# Redesigning a nanobody against a Brevibacillus thioredoxin family protein

The target was a thioredoxin family protein from Brevibacillus.

Target sequence: MPDEQEKNTLMVFTNDMCGTCKHVITELDHVKRHYTDLRIIVVSSPIYYEEGLQVPDGVHLIRSDELMNTYLIHSVPTAMLIDREGIILATQSVSSYENIMDMIGLSAEKVS

Starting nanobody, numbered sequentially along the chain: EVQLVESGGGLVQAGGSLRLSCVASGIDISDDLLAWYRQPPGNERDWVATIVGKLELYADSVKGRFTVSRDNAKNTLYLQMNSLEPEDTATYYCWDNDNNIWGQGTLVTVSS

This is the structural model for those sequences.
């Protein structure tokens, strides 16, 4: 069973009218470089605009109006850390690279 | 010759079940973020479900009725659809996020 090939996941909930979200998204490249075995997914609530939200290479984008409601996310940007078994380890509002790194660091046994 | 091919669509009565398959060829999808989308007649394409590692995500409209899964040995993504309703009528597409590849779709028609 190659369970060691599965990755932890960082989900970042955003929308395209959120300046803080755009800032956080640009810093995901730095998070990815630091945690090379971390899958990063940006969830964008408005899915109908023509130009789309841009994310760094290697960051996945899900366009969904519904996922915030599913996970009871009430504000953006919010990060959610999920382990290899699909268990939510942390959910918190973030505004910076440092907020994201602190959240992941507190869960270091699961992501490092 | 990289492609995703959906199958399993058809006409079904409300309350019935269908299982959709999406077979990948030319690529290995075992580590990819994979999704199902659907396009109801005359409407925009909507997200249905995502699977990545052991993480399964569902739109609220299908949660509890649909199950996404994959069989890495067969390089195949599945969508089990139970308790079908007329509003589930749509063309269903599978999508590989990591390769940015869509299947051609399979039509599901649910009659009352």

Every structure and binding outcome here is a computed prediction, and none was measured.

## S30->G

The first mutant removed the side chain of S30, a CDR1 residue with no lasting contact with the target. With S30->G, the predicted association improved, and this mutant became the parent.

G30 made no contact either, but the binder's T50 now rested against target H60, and its N97 hydrogen-bonded to the backbone of target G58. Any benefit was probably indirect, perhaps because glycine let the loop settle differently.

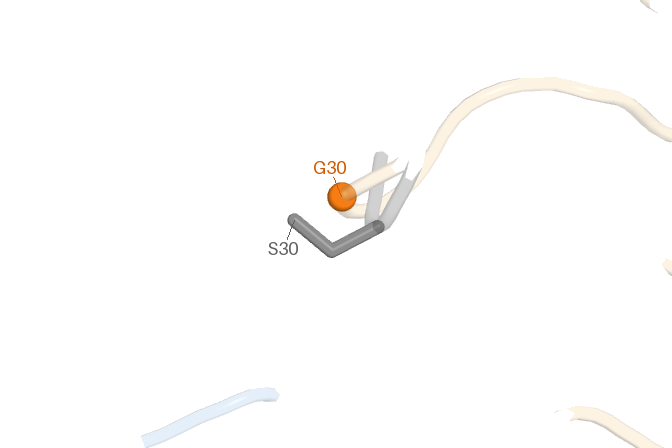
S30->G, with no target residue near enough to draw; close-ups show old side chains in gray, new ones in orange and target residues in blue. In every panel, a dashed line is a polar contact in that particular model; the description keeps to bonds found in a majority of the models.

## T50->N/A59->K

In CDR2, T50 lay against target H60 and hydrogen-bonded to it, while A59 had no regular partner. The T50->N/A59->K variant lost predicted affinity.

The binder shifted, with N50 touching target I62 and K59 forming a salt bridge to target E66. Binder Y37 left H60, and binder D31 lost its backbone hydrogen bond to target R39. The new charge pair apparently could not compensate, though neither replacement was tested alone.

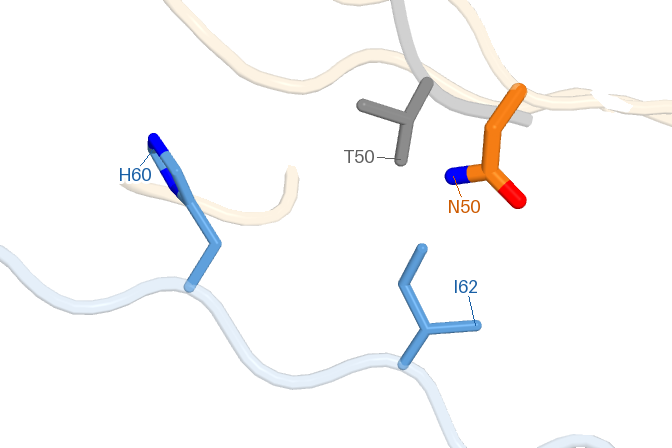
T50->N with target H60 and I62.

## G53->H

G53, also in CDR2, made no consistent contact. The predicted verdict on G53->H was a large gain, making this the new parent.

H53 leaned against R84 in a target loop, and the binder's framework residue D60 gained a hydrogen bond to target S64. A histidine ring can lie along an arginine side chain, so it likely supplied a contact surface that glycine lacked.

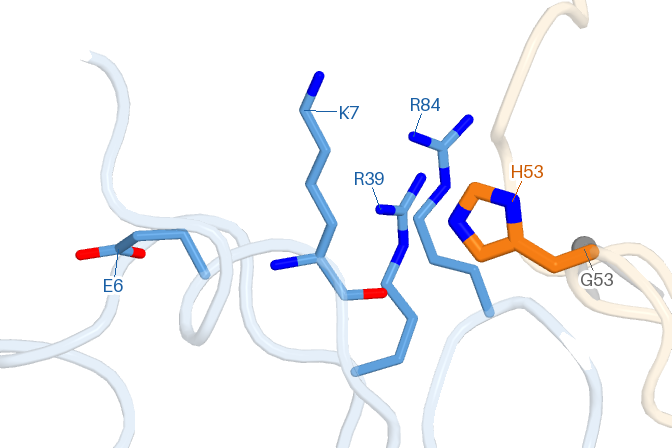
G53->H with target E6, K7, R39 and R84.

## A35->S

A35 in CDR1 just grazed target H60. With A35->S, the modelled association deteriorated sharply.

S35 held no contact, binder T50 no longer nestled against H60, and binder D32 lost its salt bridge to target R39. A hydroxyl in a sheltered spot is costly without a hydrogen-bond partner, which may explain how so small a change did so much.

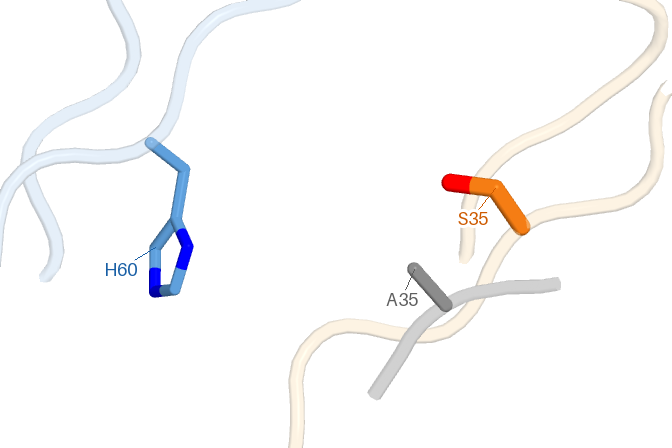
A35->S with target H60.

## L33->E

L33 in CDR1 sat against R39, I41 and H60 on the target's strands. The L33->E variant was predicted to lose much of its affinity.

The binder took a different pose, with E33 touching H60 and hydrogen-bonding to both it and the backbone of target L61. Those bonds were apparently a poor trade for the leucine's nonpolar fit across the strands.

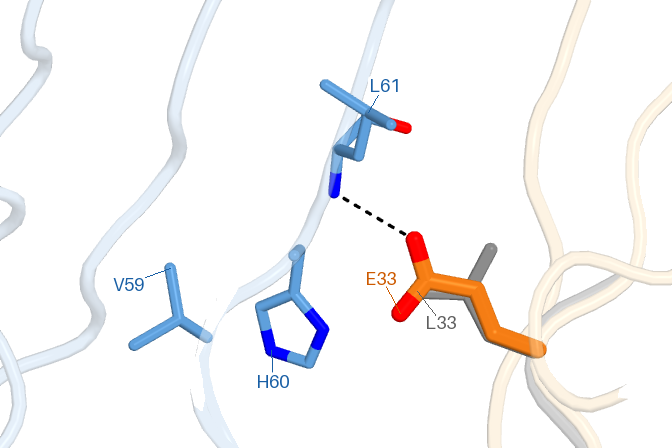
L33->E with target V59, H60 and L61, the parent overlaid on the new pose.

## L33->F/K54->R

This mutant paired another replacement of L33 with one at K54 in CDR2. That lysine touched target E85, formed a salt bridge with it and shared a backbone hydrogen bond with target R84. For L33->F/K54->R, the computed verdict was a large loss.

The binder could not be placed reliably. Both replacements kept the chemical class but added bulk, so crowding is plausible, though either could have been responsible.

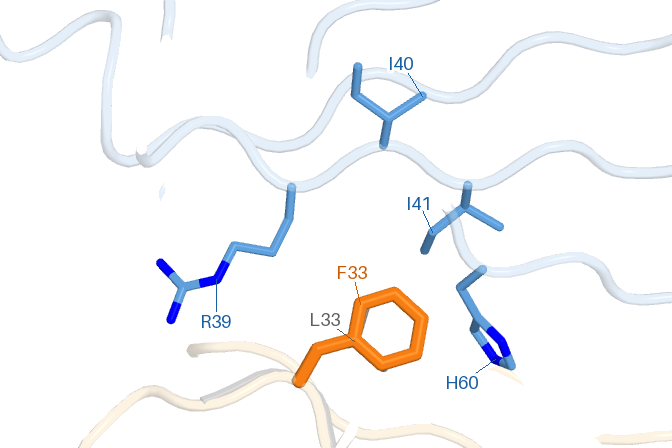
L33->F overlaid on the parent's pose, with target R39, I40, I41 and H60.

## D31->E

D31 in CDR1 made a backbone hydrogen bond to target R39. With D31->E, the predicted association became much weaker.

No trustworthy pose emerged. Glutamate keeps the charge and could in principle make the same backbone bond, so the contacts do not explain the loss. The shorter aspartate may have suited the loop's shape.

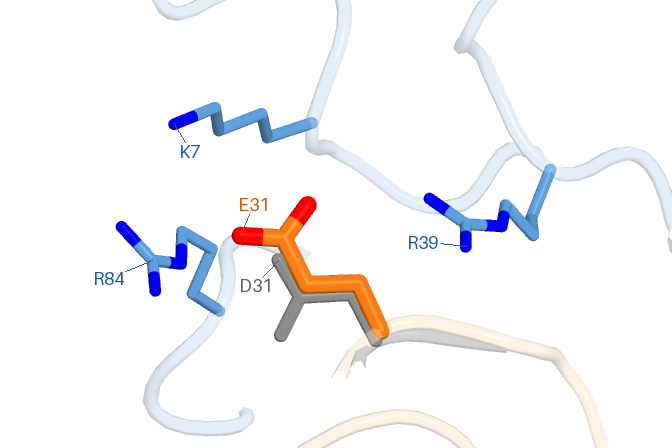
D31->E overlaid on the parent's pose, with target K7, R39 and R84.

## D98->Y

D98 in CDR3 formed a salt bridge with target R39. The D98->Y variant lost a great deal of predicted affinity.

Its position on the target was left uncertain. Tyrosine removed the charge and introduced a large ring, and this mutant alone could not show which mattered.

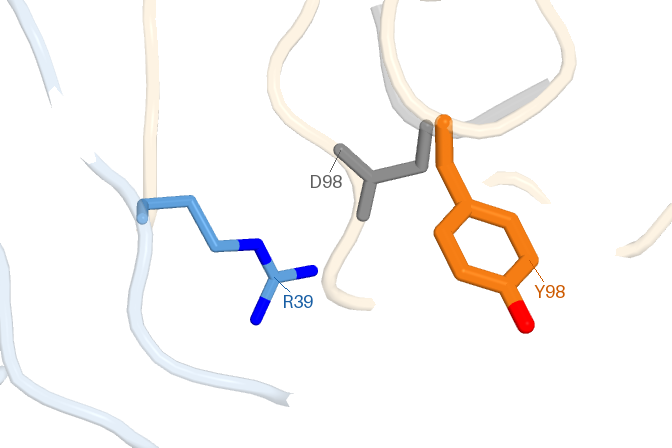
D98->Y overlaid on the parent's pose, with target R39.

## D32->L

D32 in CDR1 also formed a salt bridge with target R39. The prediction for D32->L was a heavy loss.

No dependable complex was found. Leucine is close to aspartate in size but can neither pair with arginine nor hydrogen-bond through its side chain, suggesting that the carboxylate mattered in this parent.

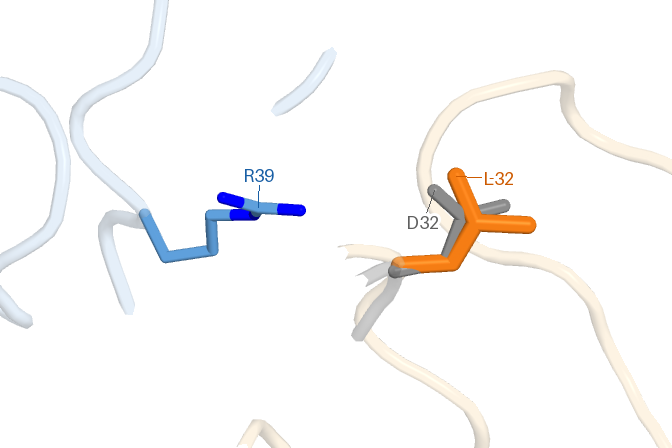
D32->L overlaid on the parent's pose, with target R39.

## L55->P

L55 in CDR2 rested on the target's strand residues T9 and I82. With L55->P, the computed association deteriorated greatly.

P55 only brushed target Y71. Its neighbors H53 and K54 came away from target R84 and E85, with H53 moving to target G86. Binder D32 switched its salt bridge from target R39 to K7, while binder D31 paired with R39. Proline probably both gave up a hydrophobic contact and reshaped the loop.

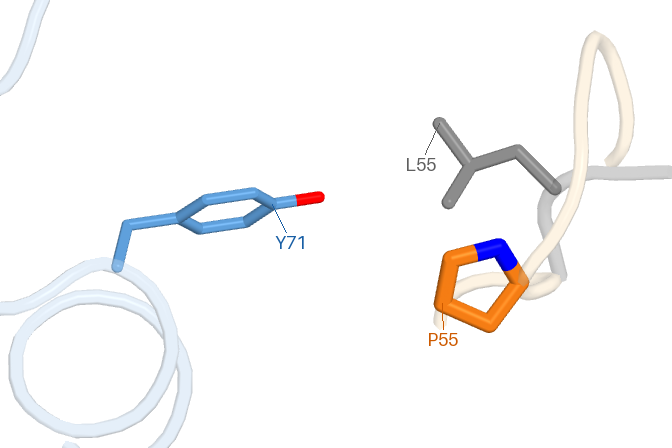
L55->P with target Y71, the parent overlaid on the new pose.

## T50->S/N97->D

T50 touched and hydrogen-bonded to target H60, while N97 in CDR3 skimmed target G58, V59 and H60. The T50->S/N97->D variant lost modelled affinity.

S50 kept the hydrogen bond but not the close packing, and D97 still grazed G58 and H60. Binder L57 gained contacts with target I62 and L67. Threonine's methyl group may have been missed, but the added charge at 97 could also have been the cause.

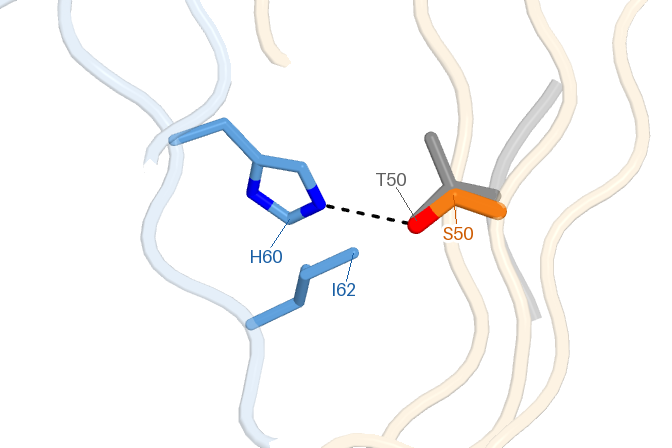
T50->S with target H60 and I62.

## T50->R

Here T50, the partner of target H60, was replaced on its own. The predicted verdict on T50->R was a large loss.

The binder had no convincing placement. A long, charged arginine probably could not fit where the compact threonine had met the histidine.

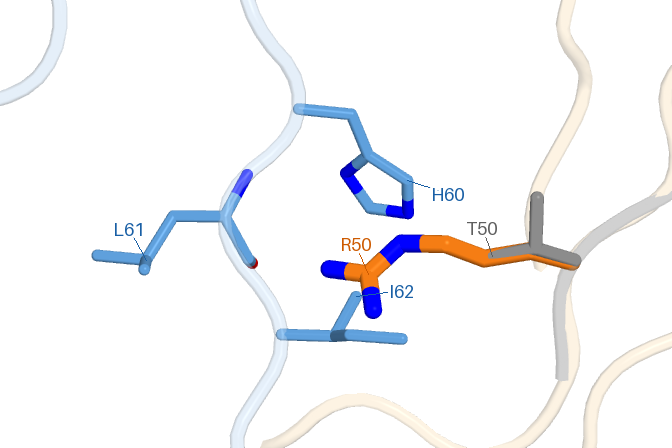
T50->R overlaid on the parent's pose, with target H60, L61 and I62.

## A35->V

This mutant enlarged A35, which lay at the very edge of target H60. With A35->V, the predicted association deteriorated, though less than with serine.

V35 made fuller contact with H60, but binder Y37 lost its own, so valine seems to have gained at a neighbor's expense. Together, the two replacements suggested that this position suits a side chain both small and nonpolar.

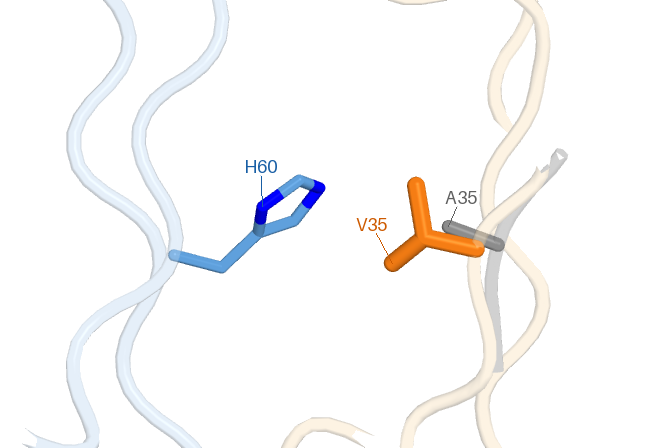
A35->V with target H60.

## D32->T

Next, D32, with its salt bridge to target R39, gave way to a small polar residue. The D32->T variant was expected to lose much of its affinity.

As with leucine, the pose was unresolved. Polarity alone was apparently not enough, pointing to aspartate's charge or shape.

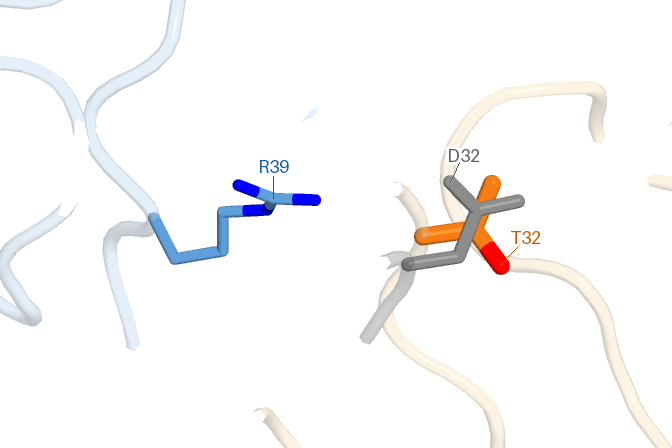
D32->T overlaid on the parent's pose, with target R39.

## H53->Q/D98->Q

H53 lay against target R84, and D98 was paired with target R39. For H53->Q/D98->Q, the computed verdict was a steep loss.

No reliable pose was obtained. Losing the ring at 53 would fit the earlier gain from histidine, but the simultaneous change at 98 left the cause open.

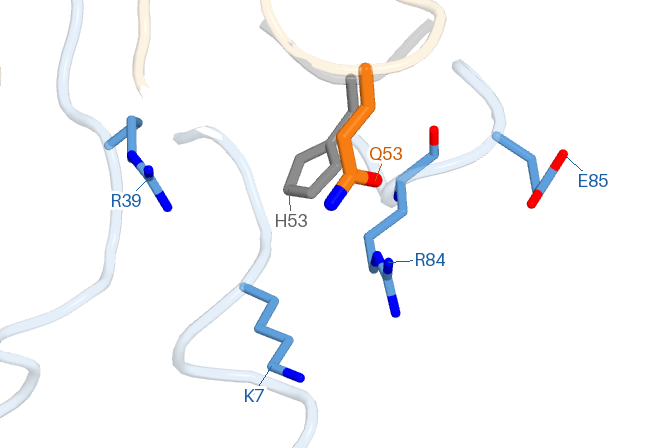
H53->Q overlaid on the parent's pose, with target K7, R39, R84 and E85.

## D28->I/D98->L

Two aspartates became hydrophobic: D28 in CDR1, which had no lasting contact, and D98, which paired with target R39. With D28->I/D98->L, the predicted association improved, and this mutant became the parent.

Neither new side chain held a contact with the target. Both D98's and D32's salt bridges to R39 were gone, while binder L57 gained contact with target L67. These contacts do not readily explain the gain, and neither replacement can be credited alone. The bridges were evidently dispensable here, so the losses with tyrosine at 98 and with leucine or threonine at 32 may have involved loop shape as well as charge.

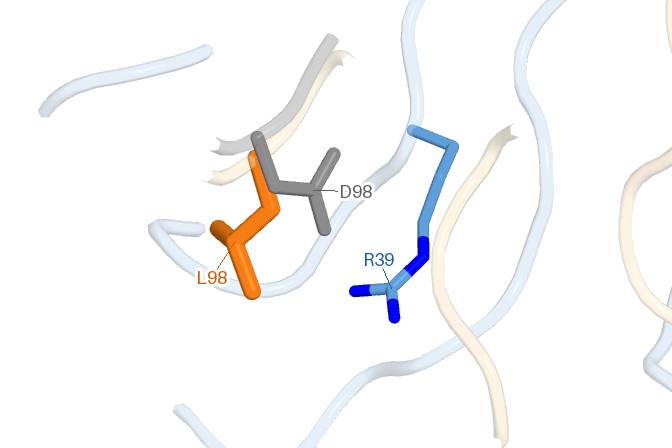
D98->L with target R39.

## L34->I/L98->D

This mutant altered L34 in CDR1 and restored aspartate at 98, where neither leucine had been in regular contact with the target. The L34->I/L98->D variant lost a large share of its predicted affinity.

The binder could not be positioned with confidence. Isoleucine's branching may have disturbed the structure beside L33 and A35, or D98 may have been unsuited to a parent carrying I28.

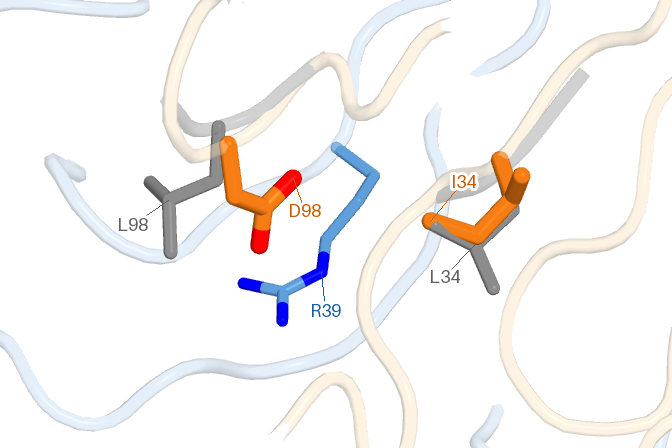
L34->I/L98->D overlaid on the parent's pose, with target R39.

## The final design

The best design overall was D28->I/S30->G/G53->H/D98->L. It was predicted to bind far better than the starting nanobody, with a confidently modelled interface.

Final sequence: EVQLVESGGGLVQAGGSLRLSCVASGIIIGDDLLAWYRQPPGNERDWVATIVHKLELYADSVKGRFTVSRDNAKNTLYLQMNSLEPEDTATYYCWDNLNNIWGQGTLVTVSS

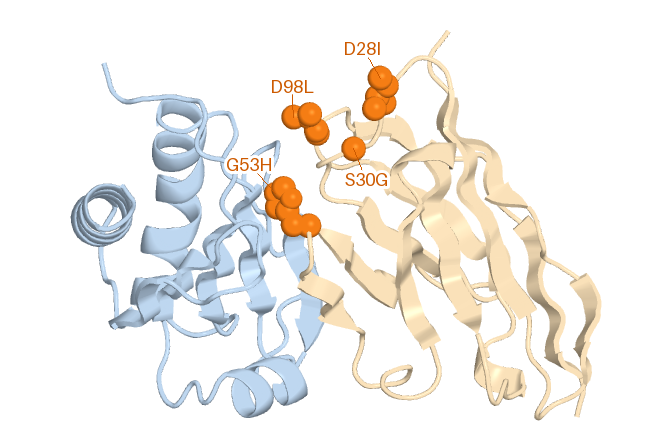
The final complex, with the target in pale blue, the binder in pale orange and side chains that differ from the start as orange spheres.

## What this target wants

The predictions favor a close fit around target H60. In the final design, the binder's L33, Y37, T50 and W95 surrounded it, with Y37 and T50 adding hydrogen bonds and L33 reaching across to target R39 and I41. The preferred side chains were a medium-sized hydrophobe at 33, alanine at 35 and the compact, hydroxyl-bearing threonine at 50.

They also favor a CDR2 that combines a histidine at 53 against target R84 and the backbone of K7, a lysine at 54 paired with target E85, and leucines at 55 and 57 covering target I82, M11 and L67. Elsewhere, binder V52 met target R39, W47 covered target I62, and D60 hydrogen-bonded to target S64 and the backbone of D65.

In CDR1, the predictions favor glycine at 30 and aspartates at 31 and 32. D31 ended up bonded to target R39 through its backbone and paired with target K7, while D32's salt bridge did not persist. I28 and L98 were favored as a pair, without direct contacts.

The predictions argue against charge at 33, arginine at 50, added polarity or bulk at 35, and proline at 55. Even conservative replacements such as D31->E were costly, and a new salt bridge or hydrogen bond did not raise predicted affinity in mutants that disturbed the fit around H60.